Scientist: Which surface of the target, arsenate reductase, does this nanobody cover?

Target sequence: MNTVIYGIPNCDSVKKARSWFESQDLSYTFIDFRKTAPSPLQVGNWIAAVGEKVLLNKRSTTWKNLSDDDRLKAEKGNALALLVAHPTLIKRPVLEHEGATTVGFNATDYATKFGR

Starting nanobody: EVQLVESGGGLVQPGGSLRLSCAASGFRFRFAAMSWVRQAPGKGLEWIGRIYGAGNTDYNPSLESLVTISRDNSKNTLYLQMNSLRAEDTATYYCARVNYLLLLLDELGLDYWGQGTTVTVSS

Here is the predicted structure of the unmutated complex.
């Protein structure tokens, strides 16, 4: 049974998620997007679970610096290649637990998922 | 073996409503994104919409007001609710599983398809 948190260590939401796990004495693996880029298969599975509109971080500096063509492709539902090429566009944290995927940190949702 | 079986098609009058079902087996349905696609007689394939594992949806903008896609993960079943049906909605309706790696290669990205169920809208 594997719990993995993906993101960027300095991100506020990622810090909150990791602190929550540690406060609950729950184990997890942390994977830094910038050190270990997710594979196309992995991103595809995340998109299948939550959708690219949910997964895509439009508030990131990377999004704001994209060409108009790349932004248009992502908004037309063809975001897989873009997210693989630019992991910082992925909303964080991504939580994988028992095959399920969520994005972003919400303490109530996490408590429900882990029976707390 | 992946199987997708559509049902619920038939004859319906203009202005009527119909709910199609798609029974899924042979894969982890609750983690898969699924689509509905239709093909009117003599026409090409028209994508209707997609539903993700979490239950959120994306629709073909031209059909968004007419259709609702839903899923029941406990029954491994995908649904298409259609309302205010018109003669141009006469088609064979397919459910299909989304493969996001195929979306790198083609527009629909669908790796397994059902046999389809036929809806005829006629007086």
């Amino acid at each position: 049974m594997n719990t993995v948190i993906y993101g960027i260590p300095n991100c506020d939401s990622v810090k909150k998620a990791r602190s929550w796990f540690e406060s609950q004495d729950l184990s997890y693996t942390f994977i830094d997007f910038r050190k270990t880029a997710p594979s196309p298969l992995q991103v595809g599975n995340w998109i299948a679970a939550v959708g690219e509109k949910v997964l895509l971080n439009k508030r990131s500096t990377t999004w704001k610096n994209l060409s108009d063509d790349d932004r248009l492709k992502a908004e037309k539902g063809n975001a897989l290649a873009l997210l693989v090429a630019h992991p910082t566009l992925i909303k964080r944290p991504v939580l994988e637990h028992e095959g399920a995927t969520t994005v972003g940190f919400n303490a109530t949702d996490y408590a429900t998922k882990f029976g707390r | 073996e992946v199987q997708l079986v559509e049902s619920g098609g038939g004859l319906v009058q203009p202005g009527g409503s119909l709910r199609l079902s798609c029974a899924a087996s042979g894969f982890r349905f609750r983690f898969a994104a699924m689509s509905w696609v239709r093909q009117a007689p003599g026409k090409g394939l028209e994508w209707i919409g997609r539903i993700y594992g979490a239950g959120n949806t994306d629709y073909n903008p031209s059909l968004e007001s007419l259709v609702t896609i839903s899923r029941d993960n406990s029954k491994n079943t995908l649904y298409l609710q259609m309302n205010s049906l018109r003669a141009e909605d006469t088609a064979t309706y397919y459910c299909a599983r989304v493969n996001y790696l195929l979306l790198l290669l083609d527009e629909l990205g669908l790796d397994y398809w059902g046999q389809g169920t036929t809806v005829t809208v006629s007086s």

Colleague: A mostly helical patch, with adjoining loops and a bit of strand. Both chains are numbered sequentially, with no antibody scheme. The structures and binding outcomes we discuss all come from computation, and none is measured.

Scientist: What does glycine 53 to alanine do in the binder's CDR2?

Colleague: Predicted binding is unchanged, so the parent sequence, our best design so far, keeps glycine. Gly53 makes backbone-to-backbone hydrogen bonds with target Ala48 and Ala49. Alanine keeps the bond to Ala48 and rests against Ala49 instead of bonding to it, apparently an even trade.

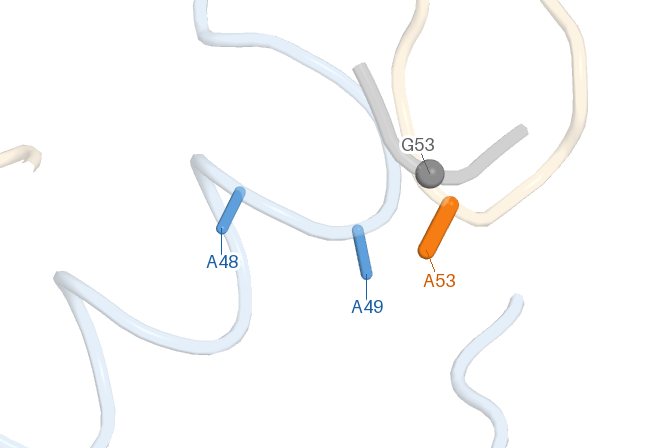
Binder glycine 53 to alanine beside target Ala48 and Ala49, with the old side chain gray, the new one orange and target residues blue. The close-ups each come from a single predicted structure, whose polar contacts are dashed; the description keeps to bonds found in a majority of the models.

Scientist: And its neighbor, tyrosine 52 to aspartate?

Colleague: That is predicted to be tolerated, but isn't adopted. The ring lies against target Ile47, Ala48, Val50 and Gly51, a patch aspartate only grazes. Binder Ala54 and Asn56 lose hydrogen bonds, while binder Arg28 gains one to the backbone of target Glu98 and nearby packing shifts. The new contacts may offset the losses.

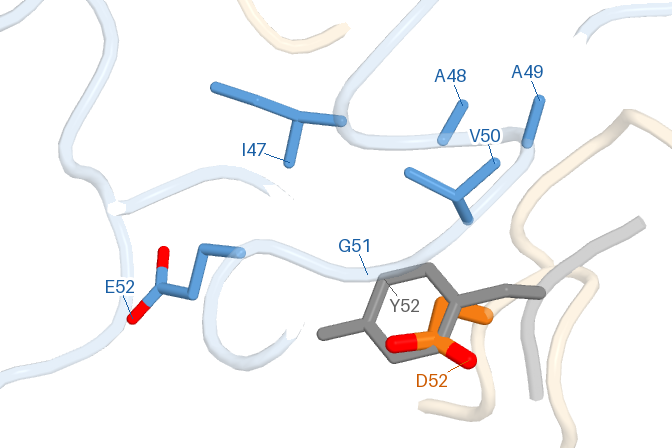
Binder tyrosine 52 to aspartate, with target Ile47 through Glu52.

Scientist: How about tyrosine 100 to arginine, in CDR3?

Colleague: The calculation strongly disfavors it. Tyr100 covers target Gly44, Ile47 and Ala48, whereas the arginine variant cannot be placed reliably. A flexible, charged side chain is probably a poor replacement for a ring on this nonpolar helix face.

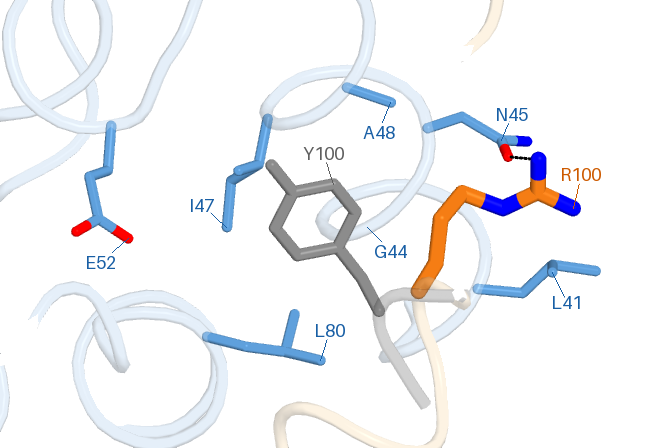
Binder tyrosine 100 to arginine, with target residues including Gly44, Ile47 and Ala48.

Scientist: What comes of leucine 104 to methionine?

Colleague: It ranks level with the parent sequence, and leucine stays. Leu104 contacts target Leu80 and Ala81, while methionine, similarly sized and hydrophobic, retains only Leu80. The Ala81 contact seems dispensable.

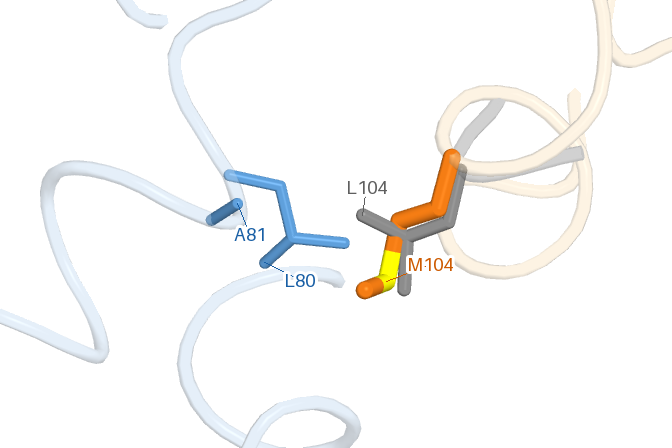
Binder leucine 104 to methionine, near target Leu80 and Ala81.

Scientist: And leucine 101 to tyrosine?

Colleague: That is predicted to be severely damaging. Leu101 sits against target Pro40 and Leu41, and with tyrosine no trustworthy arrangement of the complex emerges. The ring may be too bulky for the site, though that is an inference.

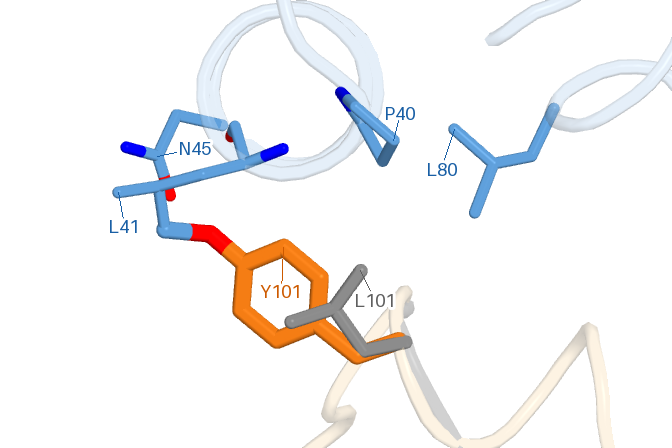
Binder leucine 101 to tyrosine, with target Pro40, Leu41, Asn45 and Leu80.

Scientist: What about leucine 104 to glycine?

Colleague: Predicted binding is improved, and this variant becomes the parent sequence. The packing against target Leu80 and Ala81 disappears, and glycine merely brushes target Asn78, so contacts don't explain the gain. Perhaps glycine lets CDR3 adopt a shape that both leucine and methionine hinder.

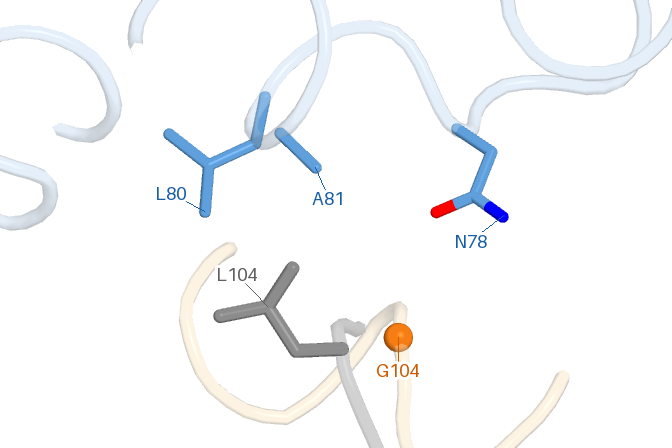
Binder leucine 104 to glycine, with target Asn78, Leu80 and Ala81.

Scientist: On that background, how does leucine 101 to arginine fare?

Colleague: It ranks far lower. Leucine now leans on target Pro40, and the arginine variant has no dependable bound structure. Arginine and tyrosine are both longer and more polar than leucine, which suggests the site prefers something compact and hydrophobic.

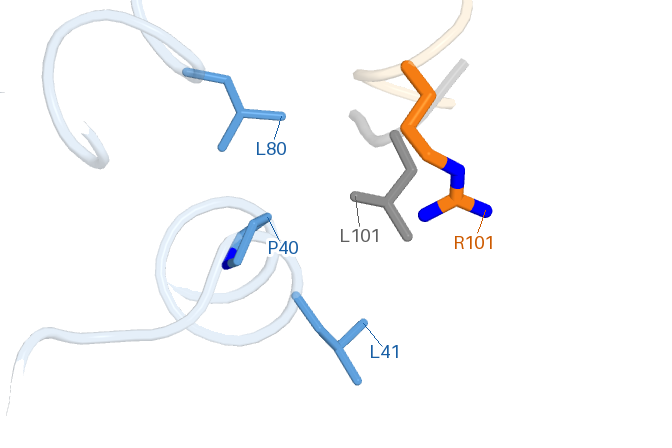
Binder leucine 101 to arginine, near target Pro40, Leu41 and Leu80.

Scientist: What does phenylalanine 31 to arginine do in CDR1?

Colleague: It is predicted to be tolerated, without displacing the parent sequence. Phe31 packs against target Gly99 and Ala100, while arginine makes only glancing contact with target Asn45, Ala48, Ala49 and Gly99. That aromatic packing appears to contribute little.

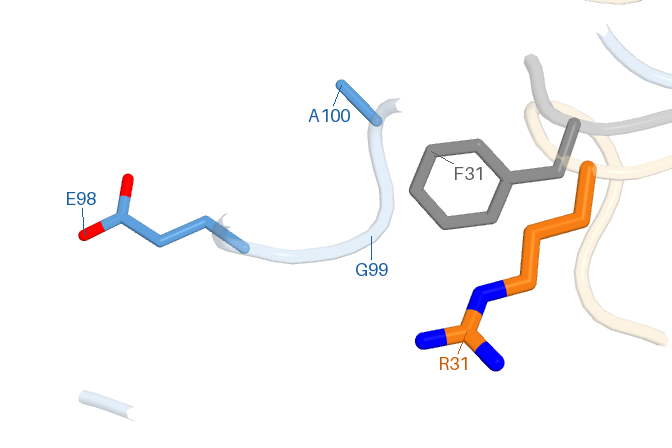
Binder phenylalanine 31 to arginine, with target Glu98, Gly99 and Ala100.

Scientist: And glycine 53 to alanine again, now that the binder carries Gly104?

Colleague: This time it is predicted to be advantageous, and it is carried forward. As before, alanine keeps the backbone bond to target Ala48 and swaps the one to Ala49 for packing. Binder Phe31 also loses contact with target Ala100. The methyl group may help cover Ala49, but the local contacts don't explain why the outcome differs. A substitution's value can depend on the rest of the sequence.

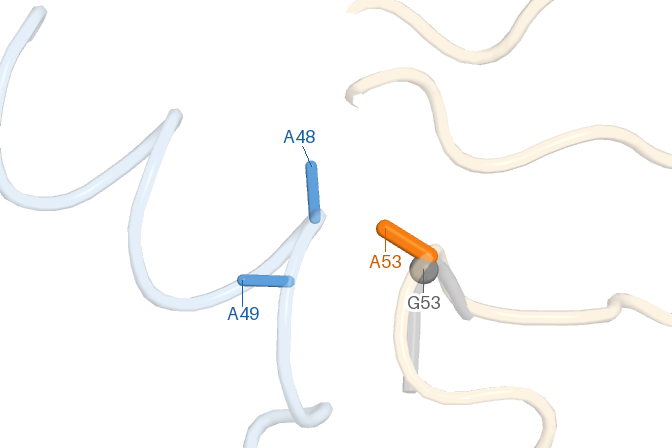
Binder glycine 53 to alanine, alongside target Ala48 and Ala49.

Scientist: Back in CDR3, what about leucine 103 to alanine?

Colleague: The variant ranks higher, so Ala103 joins the parent sequence. Leucine only skims target Gly77 and Asn78, and alanine has no consistent contact. With no new interaction to credit, one possibility is that the loop settles better without a large, poorly packed side chain.

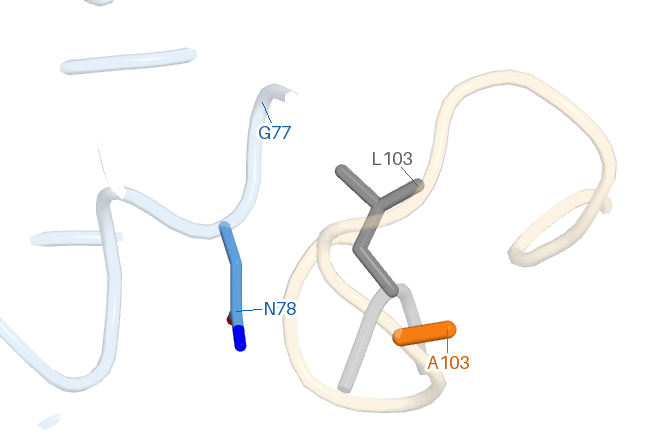
Binder leucine 103 to alanine, near target Gly77 and Asn78.

Scientist: How does asparagine 56 to alanine turn out in CDR2?

Colleague: Predicted binding is reduced. Asn56 hydrogen bonds to the backbone of target Val50, which alanine scarcely reaches. A methyl group cannot replace the amide as a bonding partner, and that likely accounts for the drop.

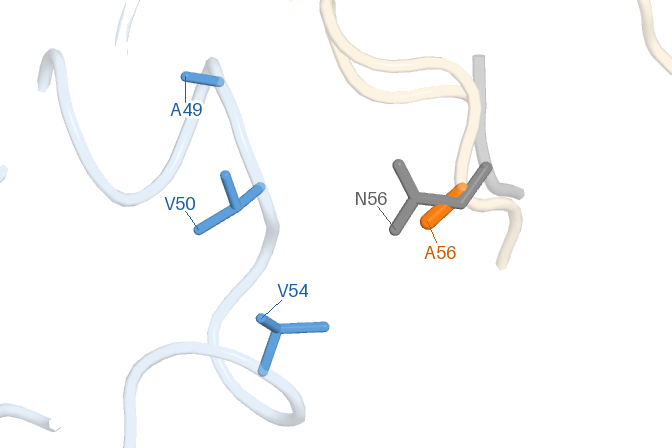
Binder asparagine 56 to alanine, with target Ala49, Val50 and Val54.

Scientist: And alanine 53 to methionine in the same loop?

Colleague: It is predicted to impair binding greatly. In this parent sequence, Ala53 makes backbone bonds to target Ala48 and Ala49 and nestles against the latter. With methionine, the binder's placement is uncertain. Where backbones approach so closely, there is probably room for glycine or alanine but not a long side chain.

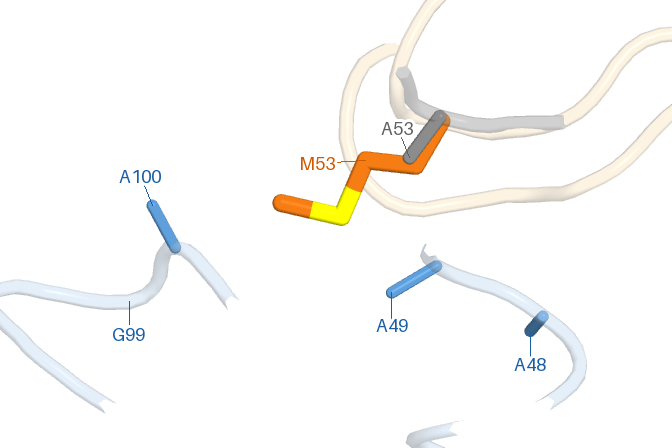
Binder alanine 53 to methionine, with target Ala48, Ala49, Gly99 and Ala100.

Scientist: What happens with tyrosine 100 to glycine in the binder?

Colleague: Predicted binding is sharply reduced. The ring's packing on target Ile47 and Ala48 is gone, leaving a faint touch on target Gly44. Unlike the leucines at binder positions 103 and 104, this side chain seems to supply packing the interface depends on.

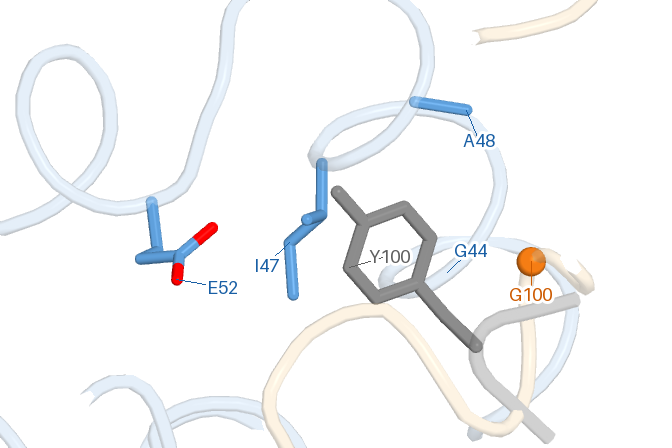
Binder tyrosine 100 to glycine, with target Gly44, Ile47, Ala48 and Glu52.

Scientist: And tyrosine 100 to asparagine?

Colleague: The calculation disfavors it too, though less severely, so tyrosine stays. Asparagine contacts target Gly44 and Ile47 and hydrogen bonds to the Gly44 backbone, but loses Ala48. Taken with arginine and glycine, this suggests that broad coverage by a ring matters more here than an added polar bond.

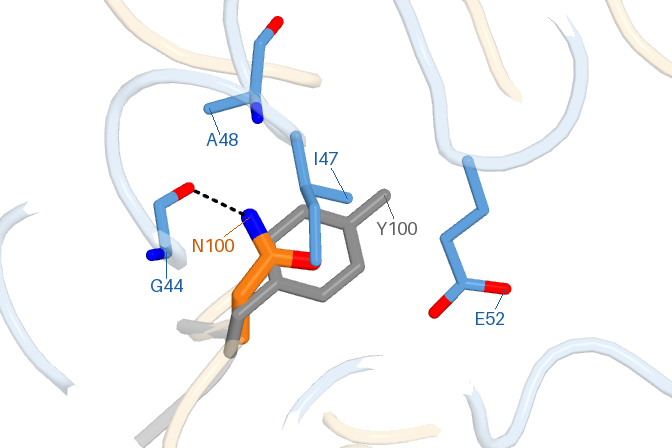
Binder tyrosine 100 to asparagine, beside target Gly44, Ile47, Ala48 and Glu52.

Scientist: What about aspartate 58 to serine, in CDR2?

Colleague: Predicted binding is essentially unchanged, and aspartate is retained. Asp58 forms a salt bridge with target Lys53, whereas serine has no lasting contact. Surface salt bridges often add little because water already stabilizes both charges, which may be the case here.

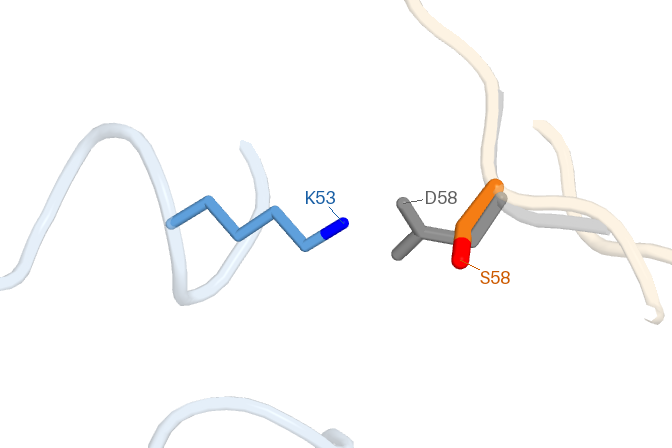
Binder aspartate 58 to serine, with target Lys53.

Scientist: And aspartate 106 to leucine, in CDR3?

Colleague: That is predicted to improve binding, and it enters the parent sequence. Neither residue touches the target consistently, so contacts offer no explanation. Removing a charge or altering the loop's preferred shape could act indirectly, but that is conjecture.

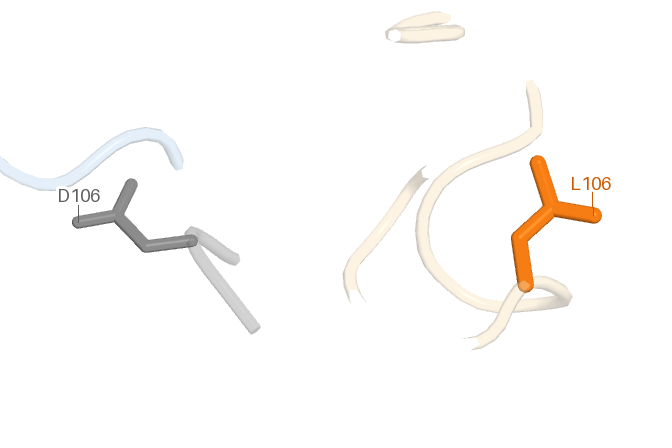
Binder aspartate 106 to leucine, with the old binder laid onto the new pose and no target residue close enough to draw.

Scientist: How does leucine 101 to valine compare?

Colleague: It ranks about the same, so leucine remains. Leucine's packing against target Pro40 gives way to light contacts with Pro40, Leu41 and Leu80, and binder Tyr100 gains a backbone hydrogen bond to target Asn78. That bond may compensate, and the result fits a site suited to modest aliphatic side chains.

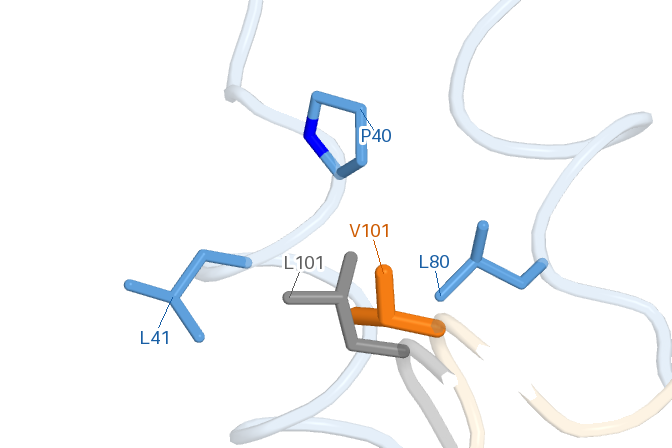
Binder leucine 101 to valine, with target Pro40, Leu41 and Leu80.

Scientist: Which design comes out best overall?

Colleague: The one combining glycine 53 to alanine, leucine 103 to alanine, leucine 104 to glycine and aspartate 106 to leucine. It ranks far higher than the starting nanobody, and its interface is predicted with confidence.

Final sequence: EVQLVESGGGLVQPGGSLRLSCAASGFRFRFAAMSWVRQAPGKGLEWIGRIYAAGNTDYNPSLESLVTISRDNSKNTLYLQMNSLRAEDTATYYCARVNYLLAGLLELGLDYWGQGTTVTVSS

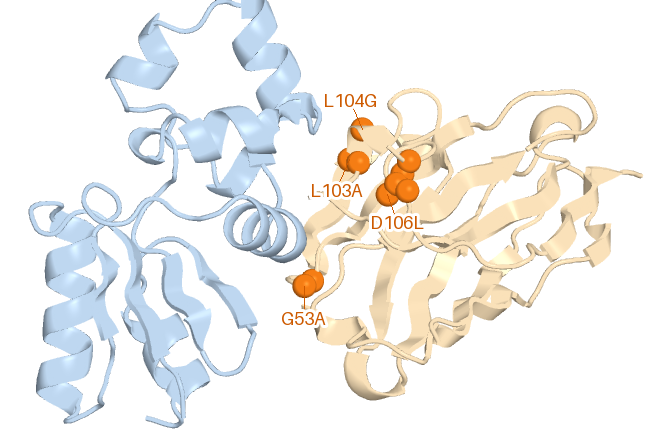
The whole final complex, with the target pale blue, the binder pale orange and the side chains that differ from the start as orange spheres.

Scientist: So what does this target want from a binder?

Colleague: The predictions favor nonpolar packing from CDR3 alongside close hydrogen bonding from CDR2. At binder position 100, tyrosine lying over target Ile47 and Ala48 outranks arginine, glycine and asparagine. Binder position 101, by target Pro40, suits leucine or valine, while tyrosine and arginine are strongly disfavored.

In CDR2, they favor a small residue at position 53, preferably alanine once Gly104 is present, so that this residue and binder Ala54 can bond to the target backbone at Ala48 and Ala49. Avoid a long side chain there, and keep binder Asn56 for its bond to target Val50.

Binder Phe31, Tyr52 and Asp58 look more forgiving, although each judgment rests on a single substitution. Elsewhere in CDR3, the calculation prefers small residues to leucine at 103 and 104, and leucine to aspartate at 106, for reasons the contacts leave open.